Side-chain swaps in a minibinder against YqfC

The binder covered a largely hydrophobic surface on the Clostridium sporulation protein YqfC, formed by two stretches of strand and their adjoining loops, with glutamates among the nonpolar side chains.

Target sequence: MEDKFQRGREKVLDKLEFPKDIVLDLPKIIVIGNKEITIENHKGIMAFENNMIKINSRIGAVIIKGEKFEILFIGENTITISGIFRGISYEG

Starting binder, a 66-residue helical minibinder: MSKEMEEILDEQKKVAKEKGIDEKKADEAFEDVGRQPALLGDDKDRELMLKIYRSLLEHAVKELAQ

Backbone model:
Amino acid sequence: MEDKFQRGREKVLDKLEFPKDIVLDLPKIIVIGNKEITIENHKGIMAFENNMIKINSRIGAVIIKGEKFEILFIGENTITISGIFRGISYEG
Amino acid sequence: MSKEMEEILDEQKKVAKEKGIDEKKADEAFEDVGRQPALLGDDKDRELMLKIYRSLLEHAVKELAQ
């Protein structure tokens, strides 16, 4: 296991992956069931209503439609929302 | 902090107290919400900022009450 760490260290450094969405500055949308959506690499929140959130991004606005939306977390480039999710559309 | 933000914060402090949440834990969580960059938007997005602020505080109370 310690031996694996030494060999794994070289292997990890050679195979370090950068997520494509971060390198390309693209919005990454993660949906868990119909109750939680996380958006990463967004360019700001344009609107927030009980039934809709509109997010700016490199590829244009992303519109998330649903019901009873609550923002659970907001960071520099990340937003997590709960509620009942109905659809996602792109205005780009 | 704007007057509207202070009113929302006071509302949620009262809710937290009614739910038996430790005051220090609640204050720390509310301070963390207040430091989020999205709350530093320009003036034309004031109504949007207040909606976000309220939603974040309400979620913080829900998390602490579990």

At the outset, the binder's third helix lay across target residues Ile45 to Glu49 and Glu70 to Phe73, while its second helix reached target Ile74. All structures and outcomes here were computed with a predictive model, and none was measured. Each variant was made from the parent sequence, meaning the best design up to that point.

1. Q36V/L48T weakened predicted binding. Binder Leu48, on the third helix, had rested against target Ile45, Met46, Ala47 and Phe48, whereas Gln36, on the second, only grazed target Ile74. The variant could not be placed reliably. A short, polar threonine probably covers that patch poorly, although the two swaps were not separated.

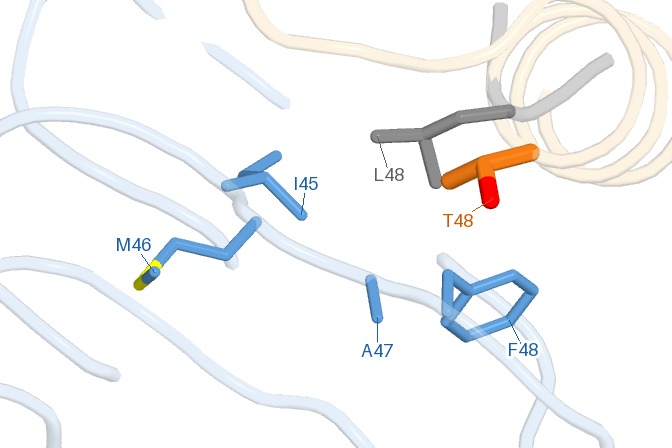
L48T beside target Ile45, Met46, Ala47 and Phe48, with the old side chain gray, the new one orange and target residues blue. Each close-up shows one of several predicted models, with close polar atoms joined by dashes; the text counts only contacts that most of the models share.

2. S55V/L56V was expected to hurt. Binder Ser55 had touched target Phe48 and hydrogen-bonded to the Ile71 backbone, while binder Leu56 met target Ile71 and Phe73. No dependable arrangement emerged, but valine lacks serine's hydroxyl, has less reach than leucine and suits helices poorly, so either swap could have been responsible.

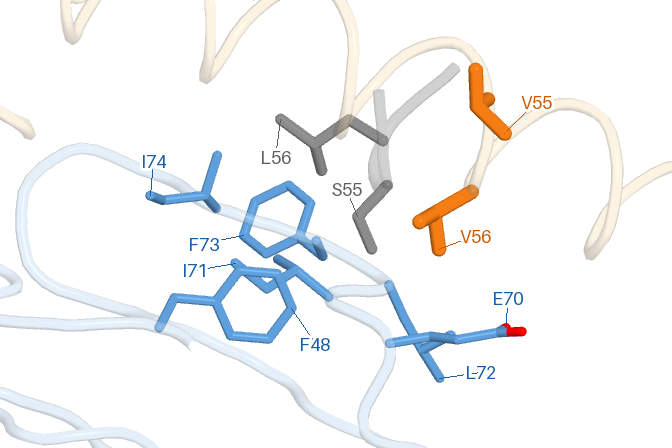
S55V/L56V laid onto the parent's pose, near target Phe48, Ile71 and Phe73.

3. With K44N/R46Q, predicted binding improved, and both swaps entered the parent sequence. Neither binder position, one in a loop and one in the third helix, held a steady target contact before or after. Elsewhere, binder Pro37 gained a contact with target Gly75. The swaps removed two positive charges, but the contacts do not establish why the pair helped.

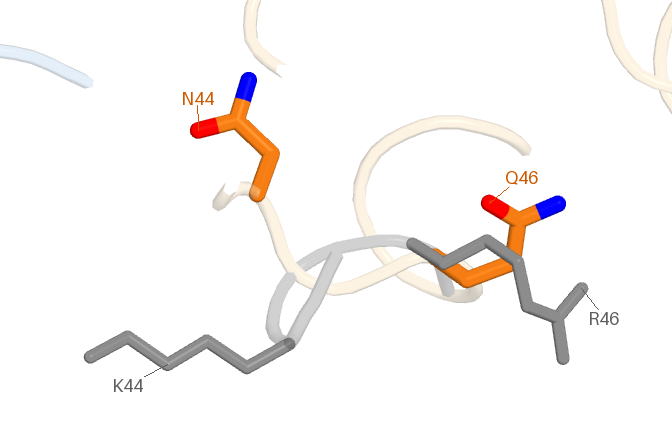
K44N/R46Q with the old binder laid onto the new pose and no target residue close enough to draw.

4. L48V/I52R made predicted binding much weaker. Binder Leu48 had covered target Ile45 through Phe48, and binder Ile52 had bridged target Ile45 and Ile71. The model found no convincing placement. Plausibly, valine left a gap while arginine brought a charge among nonpolar groups that could not compensate for its lost water.

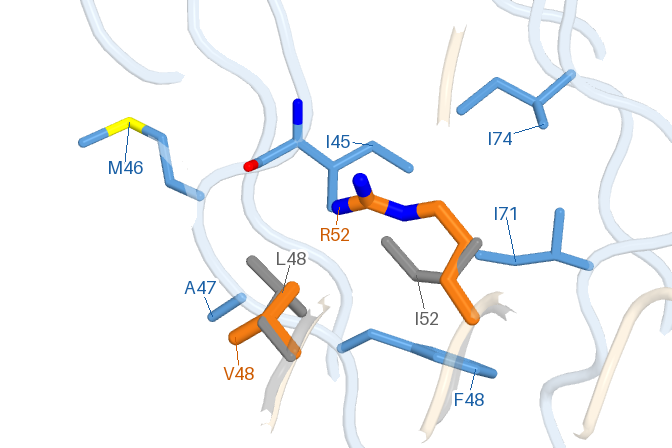
L48V/I52R laid onto the parent's pose, near target Ile45, Phe48 and Ile71.

5. Predicted binding was sharply reduced by I52W/S55F. Binder Ile52 and Ser55, a helical turn apart, had both contacted target Ile71, the serine through a hydrogen bond to its backbone. The new geometry was uncertain. Two large rings may not fit where helix and strand approach so closely, and phenylalanine cannot supply that bond.

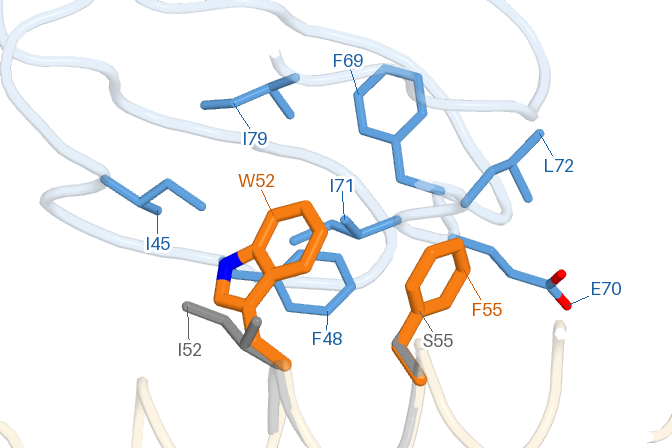
I52W/S55F laid onto the parent's pose, near target Ile45, Phe48 and Ile71.

6. K3P/E7A left predicted binding about the same and was not kept. Both positions lay in the binder's first helix, with no lasting target contact in either form. Binder Pro37 lost its contact with target Gly75, which suggests that this contact contributed little.

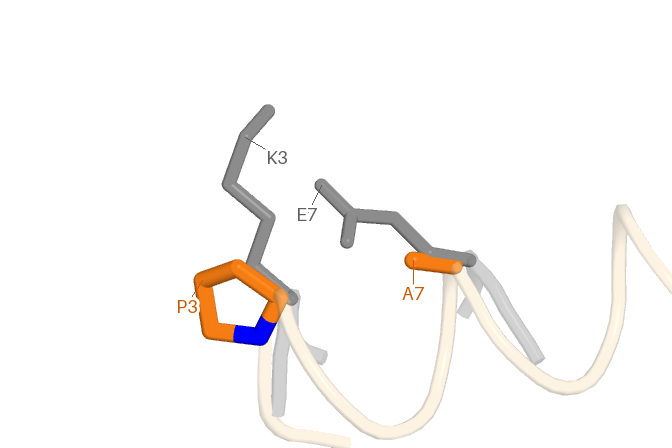
K3P/E7A, with no target residue close enough to draw.

7. Q36I/S55M was expected to hurt badly. Binder Gln36 had only brushed target Phe73 and Ile74, while Ser55 lay against target Phe48 and bonded to the Ile71 backbone. The variant had no trustworthy pose. Like valine and phenylalanine, methionine adds bulk and removes the hydroxyl, a possible common cause, though Ser55 was never changed alone.

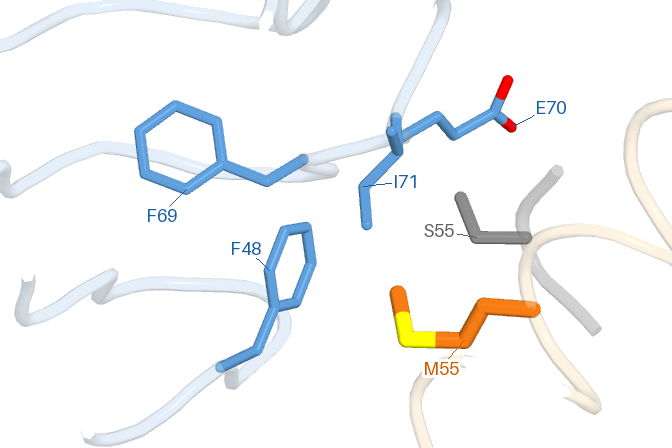
S55M beside target Phe48, Phe69, Glu70 and Ile71.

8. For Q36R/L56A, predicted binding was weaker. In the parent sequence, Leu56 sat against target Ile71 and Leu72, and Gln36 skimmed target Phe73 and Ile74. Alanine probably gave up useful hydrophobic contact, but without a reliable complex, the arginine's share remained unclear.

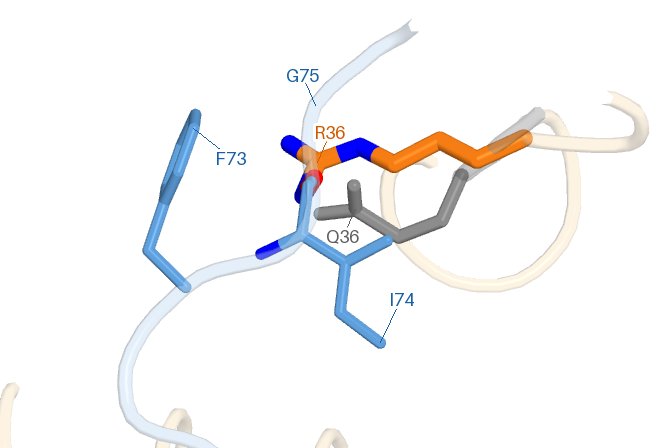
Q36R beside target Phe73, Ile74 and Gly75.

9. L50A/E63V was expected to help, and both swaps were carried forward. These third-helix positions made no steady target contact before or after. Binder Ile52 now reached target Phe48, while binder Pro37 lost target Gly75. The helix may have settled differently against the strands, an indirect effect that cannot be assigned to either swap.

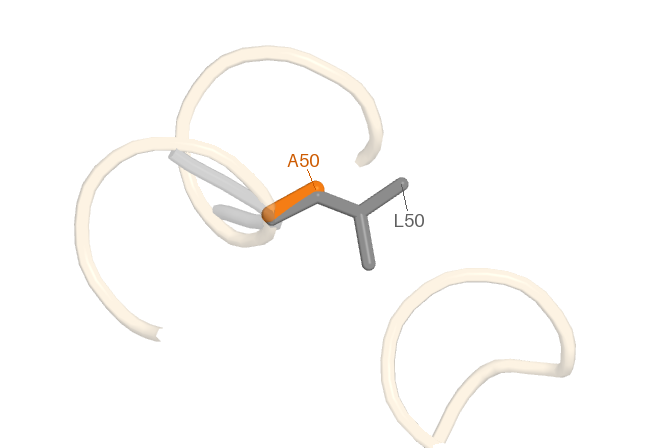
L50A, with no target residue close enough to draw.

10. Q36I/K51N reduced predicted binding. Binder Gln36 had by now formed a hydrogen bond to the backbone of target Ile74, which isoleucine replaced with nonpolar contact. Binder Asn51 still touched target Phe48 and bonded to its backbone, but lacked lysine's salt bridge to target Glu49. Other contacts shifted both ways: binder His59 gained a hydrogen bond to target Glu70, for example, and binder Leu56 lost target Phe73. The gains apparently did not repay the losses.

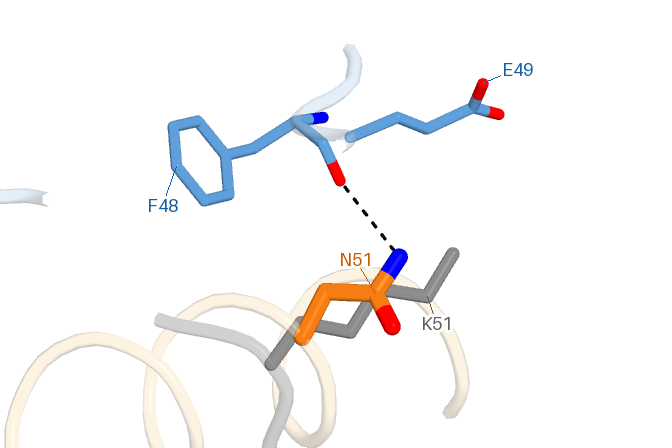
K51N beside target Phe48 and Glu49.

11. After L48F/K62R, predicted binding was far weaker. Binder Leu48 had fitted against target Ile45 through Phe48, and Lys62 had paired with target Glu70 in the starting design. The variant's placement was unresolved. Since arginine preserves the charge, the rigid phenylalanine ring is the likelier cause, though this was not isolated.

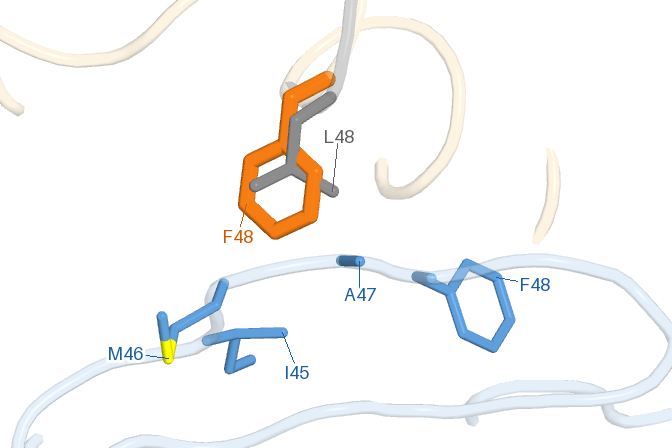
L48F beside target Ile45, Met46, Ala47 and Phe48.

12. K3P/P37L made predicted binding much stronger, and the variant became the parent sequence. Neither position steadily touched the target before or after, yet the second helix gained contacts: binder Gln36 against target Ile74, Leu39 against target Gly75, and Leu40 against target Ile45. Proline constrains the backbone and lacks a helical hydrogen-bond donor, so replacing Pro37 may have let its neighbors fit better. K3P had made little difference alongside E7A, which points toward P37L without proving it.

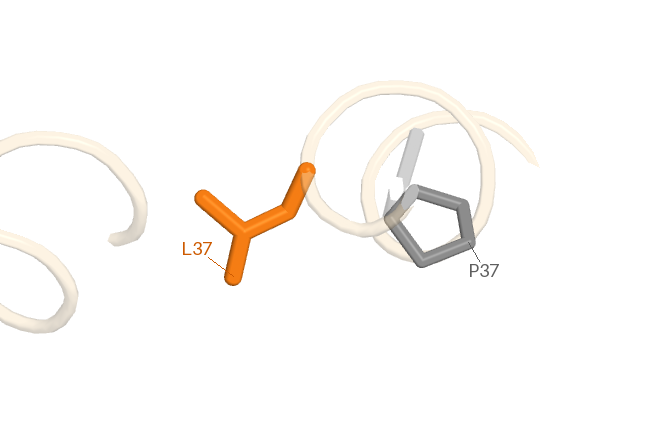
P37L, with no target residue close enough to draw.

13. Q36A/L40V greatly reduced predicted binding. Binder Gln36 had lain against target Phe73 and Ile74 and bonded to the Ile74 backbone, whereas alanine scarcely reached Ile74. Binder Val40 kept leucine's partners, target Ile45 and Ile74. Losing the glutamine was the clearer change, although the shorter valine may also have fitted less snugly.

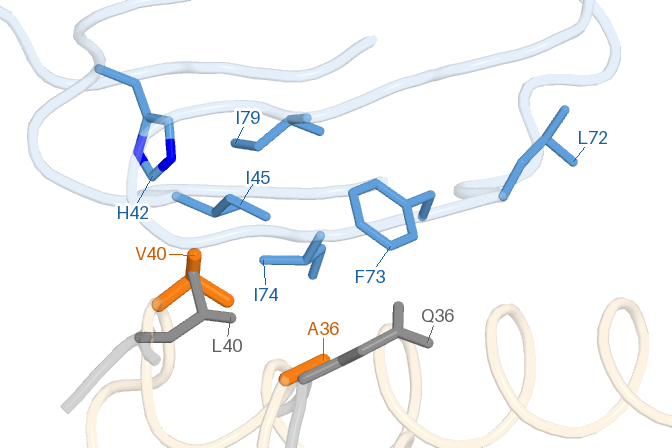
Q36A/L40V beside target Ile45, Phe73 and Ile74.

14. Predicted binding was essentially unchanged by E7A/D43L, so the parent sequence stood. Binder position 7 still made no steady contact, and the new loop residue Leu43 only glanced off target Ile45. Binder Ile52 also lost target Phe48. Extra hydrophobic surface at the rim brought no evident benefit.

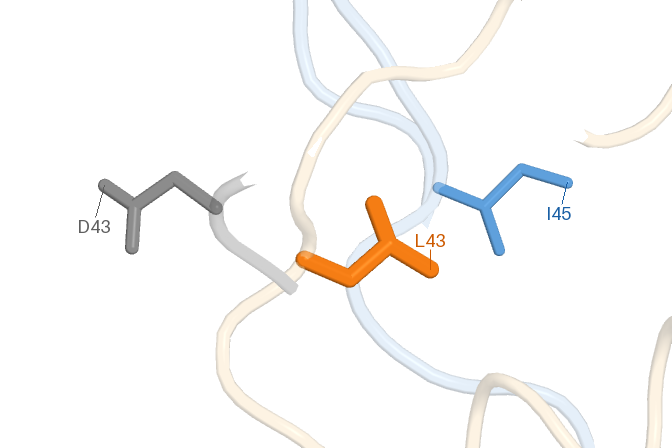
D43L beside target Ile45.

15. L48M/L56F was expected to hurt considerably. Binder Met48 retained target Ile45, Met46 and Ala47 but lost Phe48, while binder Phe56 met the same target stretch as leucine, Ile71 through Ile74. Binder Lys51 shifted its packing from target Phe48 to Glu49, and binder Ile52 lost target Ile45. Both swaps preserved hydrophobicity, so side-chain shape seems to matter here as well.

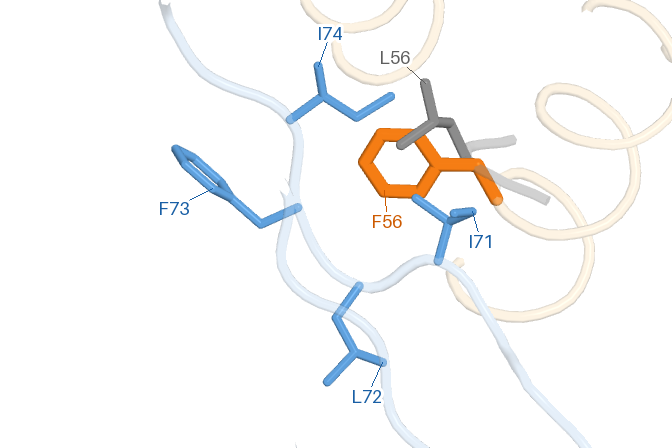
L56F beside target Ile71, Leu72, Phe73 and Ile74.

16. With L56W/H59Y, predicted binding was much weaker. Binder Leu56 had spanned target Ile71 through Ile74, and His59 had leaned on target Leu72. The model could not settle on a complex. Larger rings may have held the helix away from the strand, consistent with position 56 needing an intermediate size.

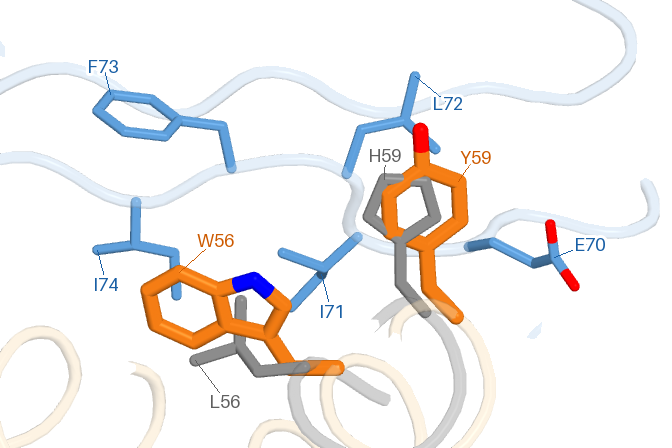
L56W/H59Y beside target Glu70 through Ile74.

The best design was variant 12, carrying K3P/P37L/K44N/R46Q/L50A/E63V. Its predicted binding was much stronger than that of the starting design, and its interface was modelled with confidence.

Final sequence: MSPEMEEILDEQKKVAKEKGIDEKKADEAFEDVGRQLALLGDDNDQELMAKIYRSLLEHAVKVLAQ

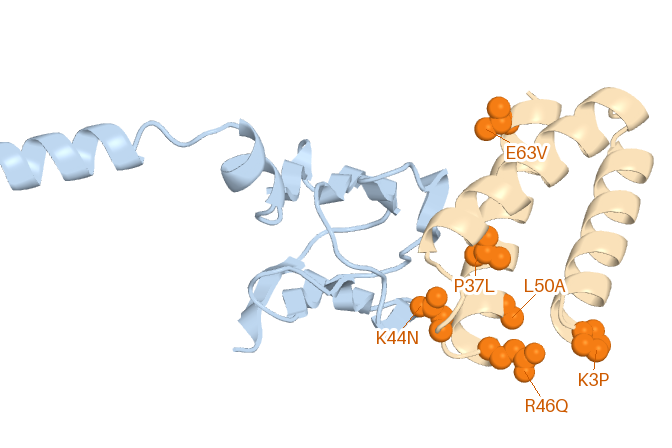
The final complex, with the target pale blue, the binder pale orange and side chains that differ from the start as orange spheres.

For this target, the predictions favored medium-sized aliphatic side chains at the center of the binder's third helix: Leu48 over target Ile45 through Phe48, Ile52 among target Ile45, Phe48 and Ile71, and Leu56 along target Ile71 through Ile74. On the second helix, Leu39 and Leu40 extended this cover around target Ile74. The favored polar residues each had a definite partner. Binder Ser55 and Gln36 hydrogen-bonded to the target backbone at Ile71 and Ile74, respectively, Lys51 paired with target Glu49, and His59 rested on target Leu72.

Because the swaps came in pairs, rules for single positions remain inferences. The predictions argued against shortening the central leucines, putting large rings or a charge in the hydrophobic center, and removing the backbone hydrogen bonds or the salt bridge to target Glu49. Every retained swap lay at a position without steady target contact, so the predictions favored keeping the contacting side chains and varying the residues around them.